Q: The target is a cell morphogenesis protein N-terminal domain-containing protein from Mucorineae: MNFNNEHMNNQNIVTKNSTSSLAEHNSTSISSADYSLNVIFSQFENAADTKMSLILNLGVDSDIDLRKLLGRGVDESFDKVIYSLSSLAATQQSAVIDAVMRWRKAKVEPLDPSVIKRVRTFSDSAPLSRTRQIHSVLKERQSLASVFILCRALIEIIKKLVPGSLPDDLGENLEEIVFNQLKKADPEAIKRSKNRTASMDLFAELIGELFILLML

The starting binder is a nanobody: QVQLVESGGGLVQPGGSLRLSCAASGISIRYYEVGWYRQAPGKQRELVARSISEDDTTYADSVKGRFTISRDNDKSTVYLQMNSLKPEDTAVYYCNIKDFFSDPSDEDGSWGQGTQVTVSS

The predicted pose of the binder on its target:
């Protein structure tokens, strides 16, 4: 049951020919908590990546609505994956937050070369302005959808944190980061975009959850 | 807004070492991605080292094994230890801090003014 090798590999403490059987009594080097985080985060990552792929592949001229694609209650299996990830927050709060941060940073890397090739192939027969528009739409989807998913995960994680036991710098960092998103928002861009409005609503919900946590 | 001040650059002979520092004022850096980038004359700015968290670091292939990024969360300071320096490492080195909502192209991100590193006999 204890931790350290791969998965479980409590069973793969290789017991050499009659070397010490005390190895069977030792804790594995991978803790049960680390194994649970790895499995549950992998499920989140797979589900979130599937959502990202779906959204990036929707028709470029489609009027996508991230609330209808990624919102709470839209996809029960996705909701359960987020809830499962958040259930680790009380005991592994920094690790869970770091994991979703890494996921989001990976989603905003440069667009896949195959996507770029698709845009360039289309541009052989289309005006440069249309090619530029397609690239801009895909970059915006990548950015806004990954923020939406990150916010959904963070909201549930914060709800599971224990008041009063939170390290001071965790709450202050999160509060500052979310406030900065609200402070730098362009009101005109928000008015023109339901998906940017959805992001602002999620940031407001995050601030509300942080306020509850930090004031208690 | 976060302010970043780099220091520790200078002129050094090939094979030498330098340690760059980046002091971030006004925040704890624990839940930020921190990184070092460099720009040589006539070239695009490139990633040198990135730390997403204390345990998750990434290096450009050209600096692996020679450079080490680290951080001191209590002092809100990011470091780049540069060993075995080569003339090809000559560049202006920039510190960068990004929250996990930032995009790679965010021009509003927190960047320092840069510190010059020159590796020359």
């Amino acid at each position: 049951m204890n931790f350290n090798n791969e998965h479980m590999n409590n069973q793969n403490i290789v017991t050499k020919n009659s070397t010490s059987s005390l190895a069977e009594h030792n804790s594995t080097s991978i803790s049960s908590a680390d194994y649970s985080l790895n499995v549950i985060f992998s499920q989140f990552e797979n589900a979130a990546d599937t959502k990202m792929s779906l959204i990036l592949n929707l028709g470029v001229d489609s009027d996508i609505d991230l609330r209808k694609l990624l919102g709470r209650g839209v996809d029960e299996s996705f909701d359960k994956v987020i809830y499962s990830l958040s259930s680790l927050a009380a005991t592994q709060q920094s690790a869970v937050i770091d994991a979703v941060m890494r996921w989001r940073k990976a989603k905003v890397e440069p667009l896949d070369p195959s996507v770029i090739k698709r845009v360039r192939t289309f541009s052989d027969s289309a005006p440069l302005s249309r090619t530029r528009q397609i690239h801009s739409v895909l970059k915006e989807r990548q950015s806004l959808a990954s923020v939406f998913i990150l916010c959904r995960a963070l909201i549930e994680i914060i709800k599971k944190l224990v008041p009063g036991s939170l390290p001071d710098d965790l709450g202050e960092n999160l509060e500052e980061i979310v406030f900065n998103q609200l402070k730098k928002a362009d009101p005109e861009a928000i008015k023109r975009s339901k998906n940017r409005t959805a992001s602002m609503d999620l940031f407001a919900e995050l601030i509300g959850e942080l306020f509850i946590l930090l004031m208690l | 807004q976060v302010q970043l001040v780099e220091s520790g650059g200078g002129l050094v002979q090939p094979g030498g070492s330098l340690r760059l520092s980046c002091a971030a004022s006004g925040i704890s850096i624990r839940y930020y991605e921190v990184g070092w980038y460099r720009q040589a004359p006539g070239k695009q700015r490139e990633l040198v080292a990135r730390s997403i968290s204390e345990d998750d670091t990434t290096y450009a292939d050209s600096v692996k094994g020679r450079f080490t990024i680290s951080r001191d969360n209590d002092k809100s300071t990011v470091y780049l230890q540069m060993n075995s320096l080569k003339p090809e490492d000559t560049a202006v080195y920039y510190c960068n801090i990004k929250d996990f909502f930032s995009d790679p192209s965010d021009e509003d991100g927190s960047w320092g003014q840069g510190t010059q590193v020159t590796v020359s006999s």

Where does it sit?

A: On a mostly helical site, where hydrophobic target residues such as Met101, Leu150 and Ile177 lie alongside charged Asp98, Arg102, Arg104 and Lys105. Numbering is sequential along each chain, not by an antibody scheme. Every structure and effect here is computed rather than measured.

Q: True or false: R30N would boost affinity.

A: False; predicted affinity stays level. The binder's Arg30, in CDR1, only grazes target Ser94, Asp169 and Asn173, and asparagine makes no lasting contact, so there seems little to lose. The starting design remains the parent, the best design so far.

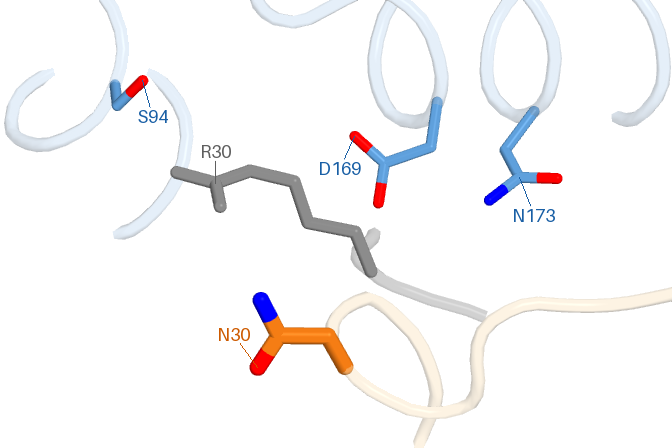
R30N with target Ser94, Asp169 and Asn173, showing the old side chain in gray, the new in orange and target residues in blue. The close-ups each come from a single predicted structure, whose polar contacts are dashed; the text follows the consensus of the predictions, so the two can differ.

Q: Is D99Q likely to make the binder stickier?

A: No, it is predicted to be far less sticky and is dropped. In CDR3, Asp99 rests against target Ile177 and hydrogen-bonds to Gln181. The mutant has no reliable pose; glutamine may be too long here, and it also removes the charge.

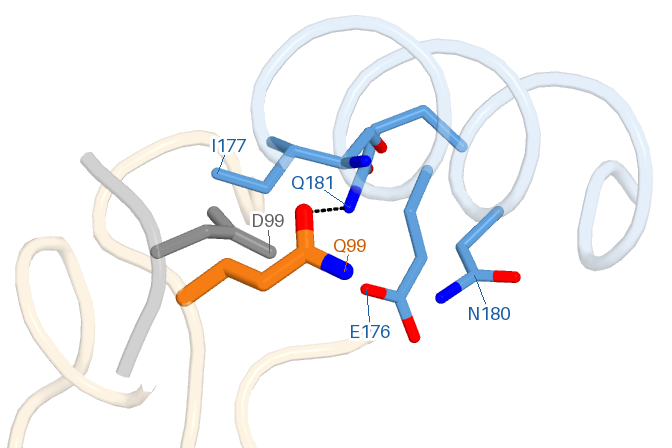
D99Q with target Glu176, Ile177, Asn180 and Gln181.

Q: What's the verdict on R30L/F100Q?

A: Unfavorable: much weaker predicted binding, so the parent stands. CDR3's Phe100 lies against target Met101, whereas the mutant cannot be placed with confidence. Replacing a hydrophobic ring with a polar amide is a plausible cause, but neither edit is tested alone.

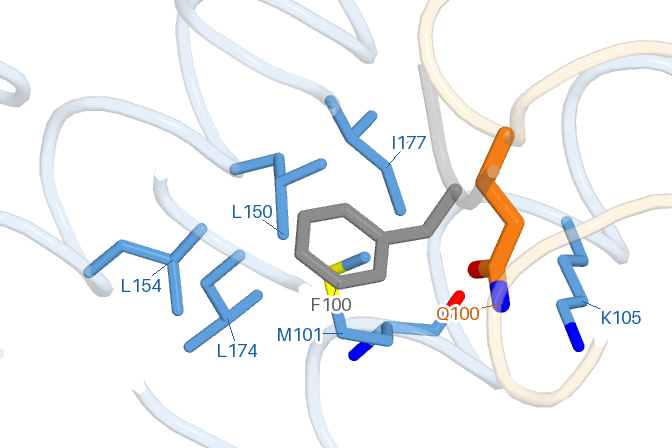
F100Q with target Met101, Lys105, Leu150, Leu154, Leu174 and Ile177.

Q: Is S53W an upgrade?

A: Yes, a predicted upgrade, and it becomes the parent. Ser53 in CDR2 hardly reaches target Arg102, while tryptophan lies against Asp98, Met101 and Arg102. Its broad ring probably covers surface that serine leaves open. Binder Asp55 also gains a salt bridge to target Arg102, although binder Tyr31 and Ser102 lose hydrogen bonds to target Ser94 and Lys105, respectively.

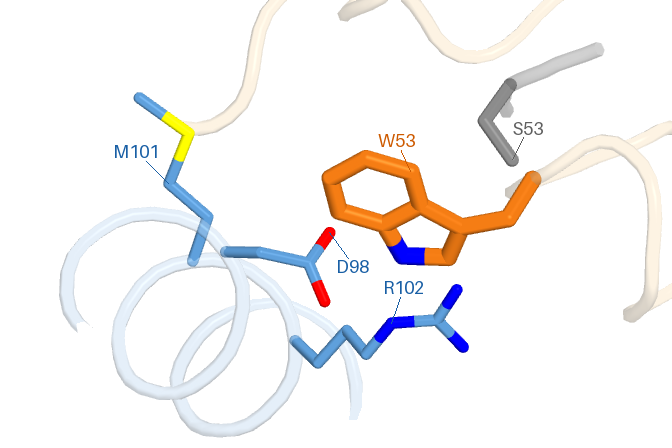
S53W with target Asp98, Met101 and Arg102.

Q: Is F101Y predicted to improve on this parent?

A: No, it is a large step backward and is discarded. CDR3's Phe101 nestles among target Val147, Leu150, Ile177, Val178 and Phe203. With tyrosine, no dependable pose emerges, suggesting that this greasy pocket cannot accommodate the added hydroxyl.

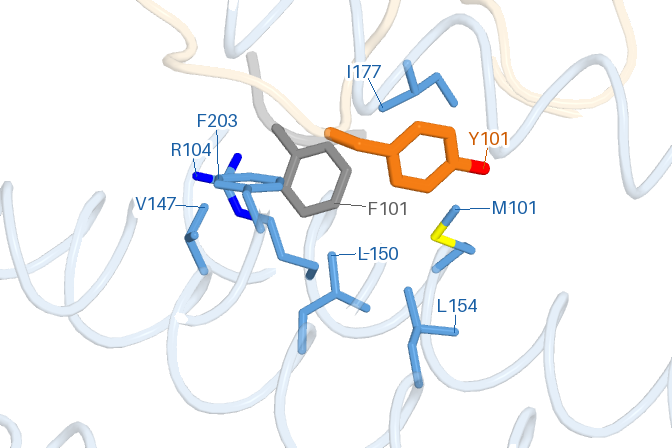
F101Y with target Met101, Arg104, Val147, Leu150, Leu154, Ile177 and Phe203.

Q: Does the D99L mutant bind more tightly than the parent?

A: No; modelled binding is far weaker, so Asp99 stays. Leucine still touches target Ile177, but the hydrogen bond to Gln181 disappears and the binder shifts. Hydrophobic contact alone seems insufficient here.

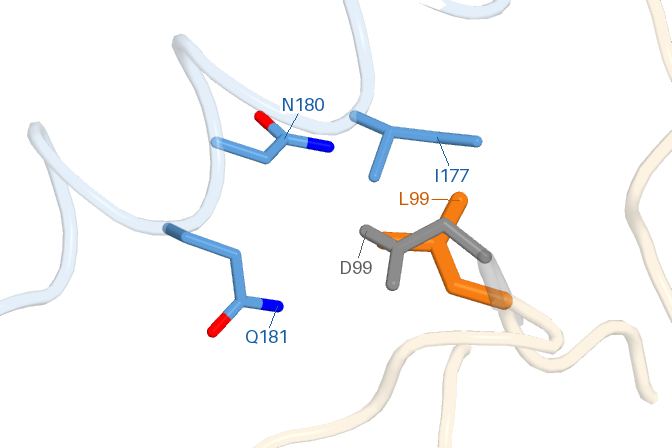
D99L with target Ile177, Asn180 and Gln181.

Q: True or false: I29A/F100M would raise affinity.

A: False; predicted affinity goes down, and neither edit is kept. In CDR1, alanine loses Ile29's faint contact with target Asn173. Methinine keeps Phe100's contacts with target Met101 and Lys105, but the backbone hydrogen bond to Arg104 is lost and the pose moves. Either edit could be responsible.

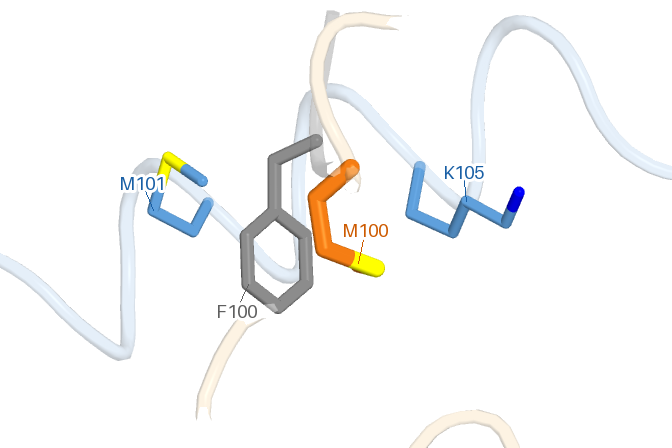
F100M with target Met101 and Lys105.

Q: Is I52V likely to make the binder stickier?

A: No, predicted binding is about the same, so Ile52 stays. Neither side chain at this CDR2 position contacts the target steadily, which may be why trimming it matters little.

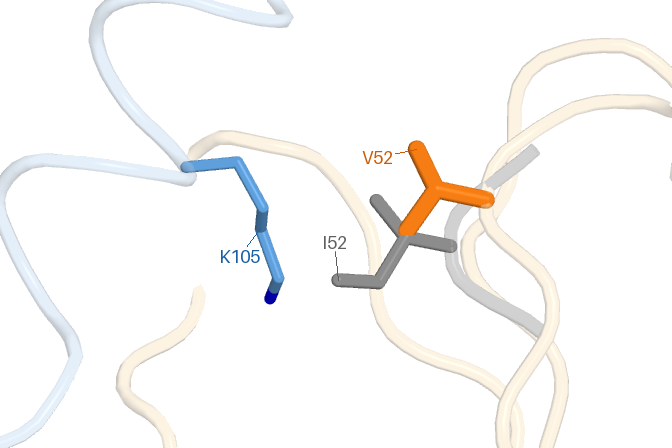
I52V with target Lys105.

Q: What's the binding verdict on D103S?

A: Unfavorable: weaker computed binding, so it is set aside. CDR3's Asp103 forms a salt bridge with target Arg104 and a hydrogen bond with Ser143. Serine, shorter and neutral, makes neither and merely brushes Ser143.

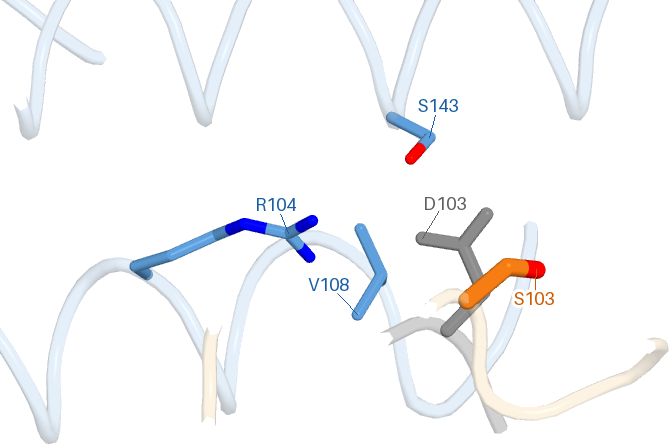
D103S with target Arg104, Val108 and Ser143.

Q: Is Y32S an upgrade?

A: No, more of a predicted sidegrade, leaving the parent unchanged. CDR1's Tyr32 leans on target Asn173 and Ile177, contacts that serine gives up. The binder shifts, with its Arg30 swapping a salt bridge to target Asp169 for one to Asp98; the rearrangement may offset the loss.

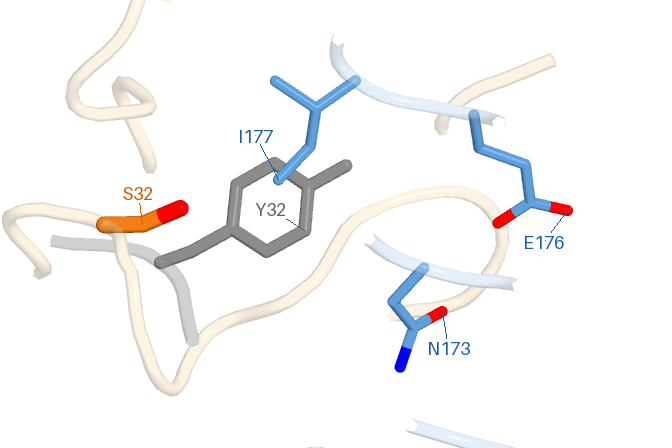
Y32S with target Asn173, Glu176 and Ile177.

Q: Is D103V predicted to be an improvement?

A: No, a step backward, so Asp103 remains. In a shifted pose, valine touches target Ser143, Leu144 and Val147 but forfeits the salt bridge to Arg104 and the hydrogen bond to Ser143. As with serine, losing the carboxylate is the likely cost.

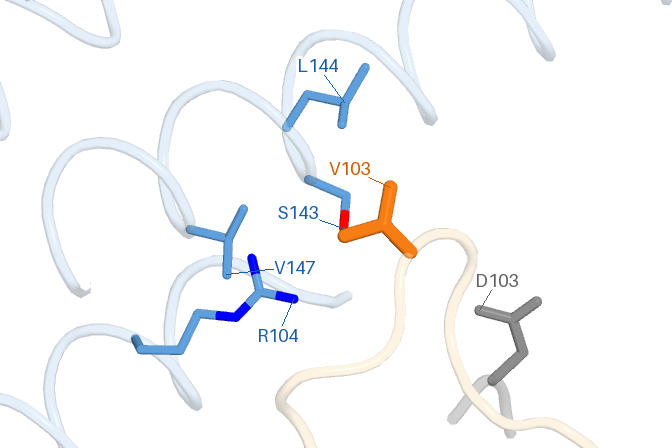
D103V, with the old binder laid onto the new pose, beside target Arg104, Ser143, Leu144 and Val147.

Q: Does the Y32I mutant bind more tightly?

A: No; predicted binding is weaker, and the edit is dropped. Isoleucine only skims target Asn173 and Ile177, where tyrosine sits firmly, and binder Tyr31 loses contact with Asn173. Serine also gives up the ring's contacts without penalty, so their loss alone doesn't explain this.

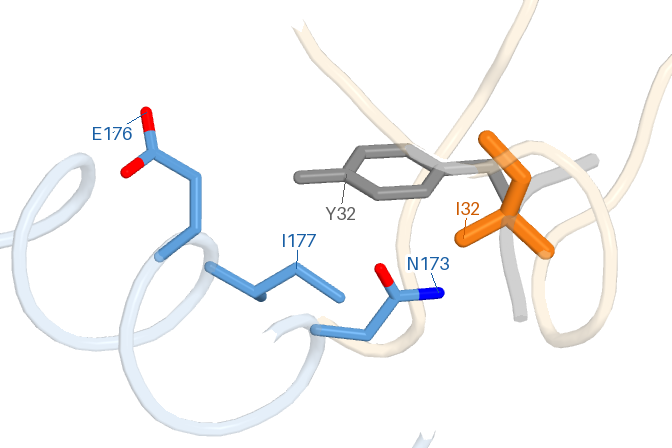
Y32I with target Asn173, Glu176 and Ile177.

Q: True or false: I29L/D99N would boost affinity.

A: True, predicted affinity goes up, and both edits join S53W in the parent. Leu29 lacks isoleucine's light touch on target Asn173, while Asn99 keeps contact with target Ile177 but loses the Gln181 hydrogen bond. Those changes don't explain a gain. The shifted pose might: binder Arg30 and Tyr31 leave target Asp169 for a salt bridge and a hydrogen bond, respectively, with Asp98.

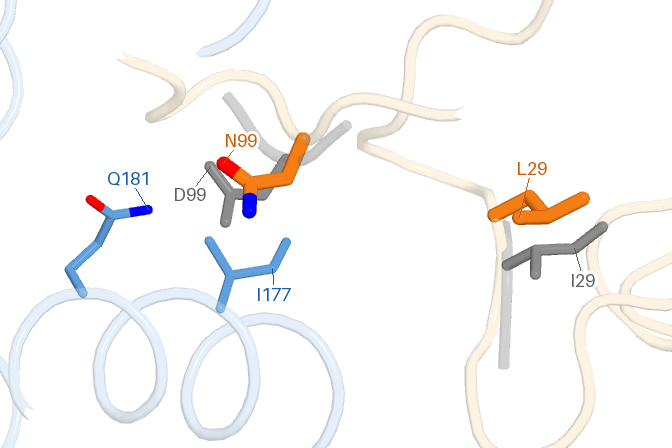
I29L/D99N with target Ile177 and Gln181.

Q: Is D56T likely to make this parent stickier?

A: No, binding is expected to be essentially unchanged, and the edit is not kept. Neither aspartate nor threonine at this CDR2 position holds a steady contact with the target.

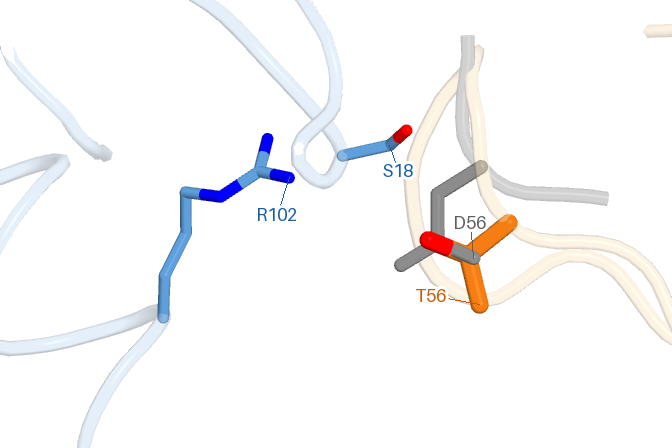
D56T with target Ser18 and Arg102.

Q: What's the verdict on N99D?

A: Favorable: stronger predicted binding, making this the parent. Restoring aspartate keeps the contact with target Ile177 and recovers the hydrogen bond to Gln181. Binder Phe100 and Asp103 regain their bonds to target Arg104, and binder Ser102 hydrogen-bonds to target Lys184. This suggests that I29L drives the earlier paired gain, despite D99N.

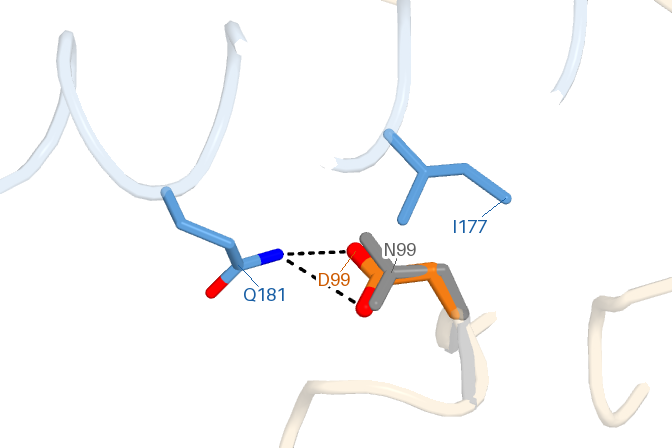
N99D with target Ile177 and Gln181.

Q: Which design is best overall?

A: I29L/S53W, which has a confidently modelled interface and is predicted to bind far better than the start: QVQLVESGGGLVQPGGSLRLSCAASGISLRYYEVGWYRQAPGKQRELVARSIWEDDTTYADSVKGRFTISRDNDKSTVYLQMNSLKPEDTAVYYCNIKDFFSDPSDEDGSWGQGTQVTVSS

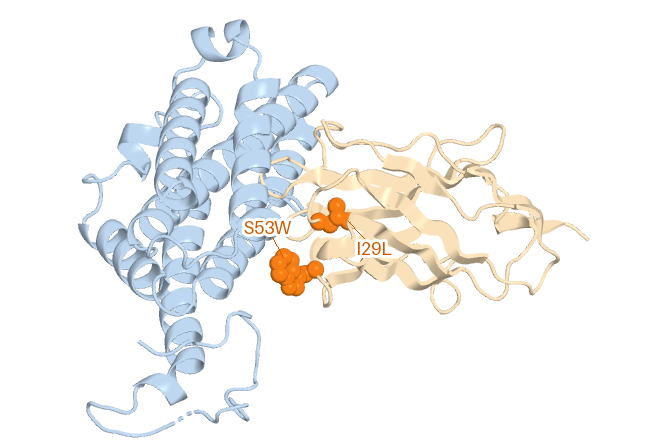
The final complex, with the target pale blue, the binder pale orange and the I29L/S53W side chains as orange spheres.

Q: What does this target want from a binder?

A: The predictions favor a CDR3 with phenylalanine at 101 in the hydrophobic pocket, flanked by aspartates: Asp99 for target Gln181, and Asp103 for target Arg104 and Ser143. They also favor tryptophan at binder position 53, against target Asp98 and Arg102, and leucine at 29, which probably acts indirectly. Keeping binder Phe100 looks prudent, though it is only changed in paired edits.

On the binder, they disfavor tyrosine at 101, serine or valine at 103, isoleucine at 32, and replacing Asp99, especially with glutamine or leucine. R30N, Y32S, I52V and D56T appear tolerated in their respective parents but offer no predicted gain.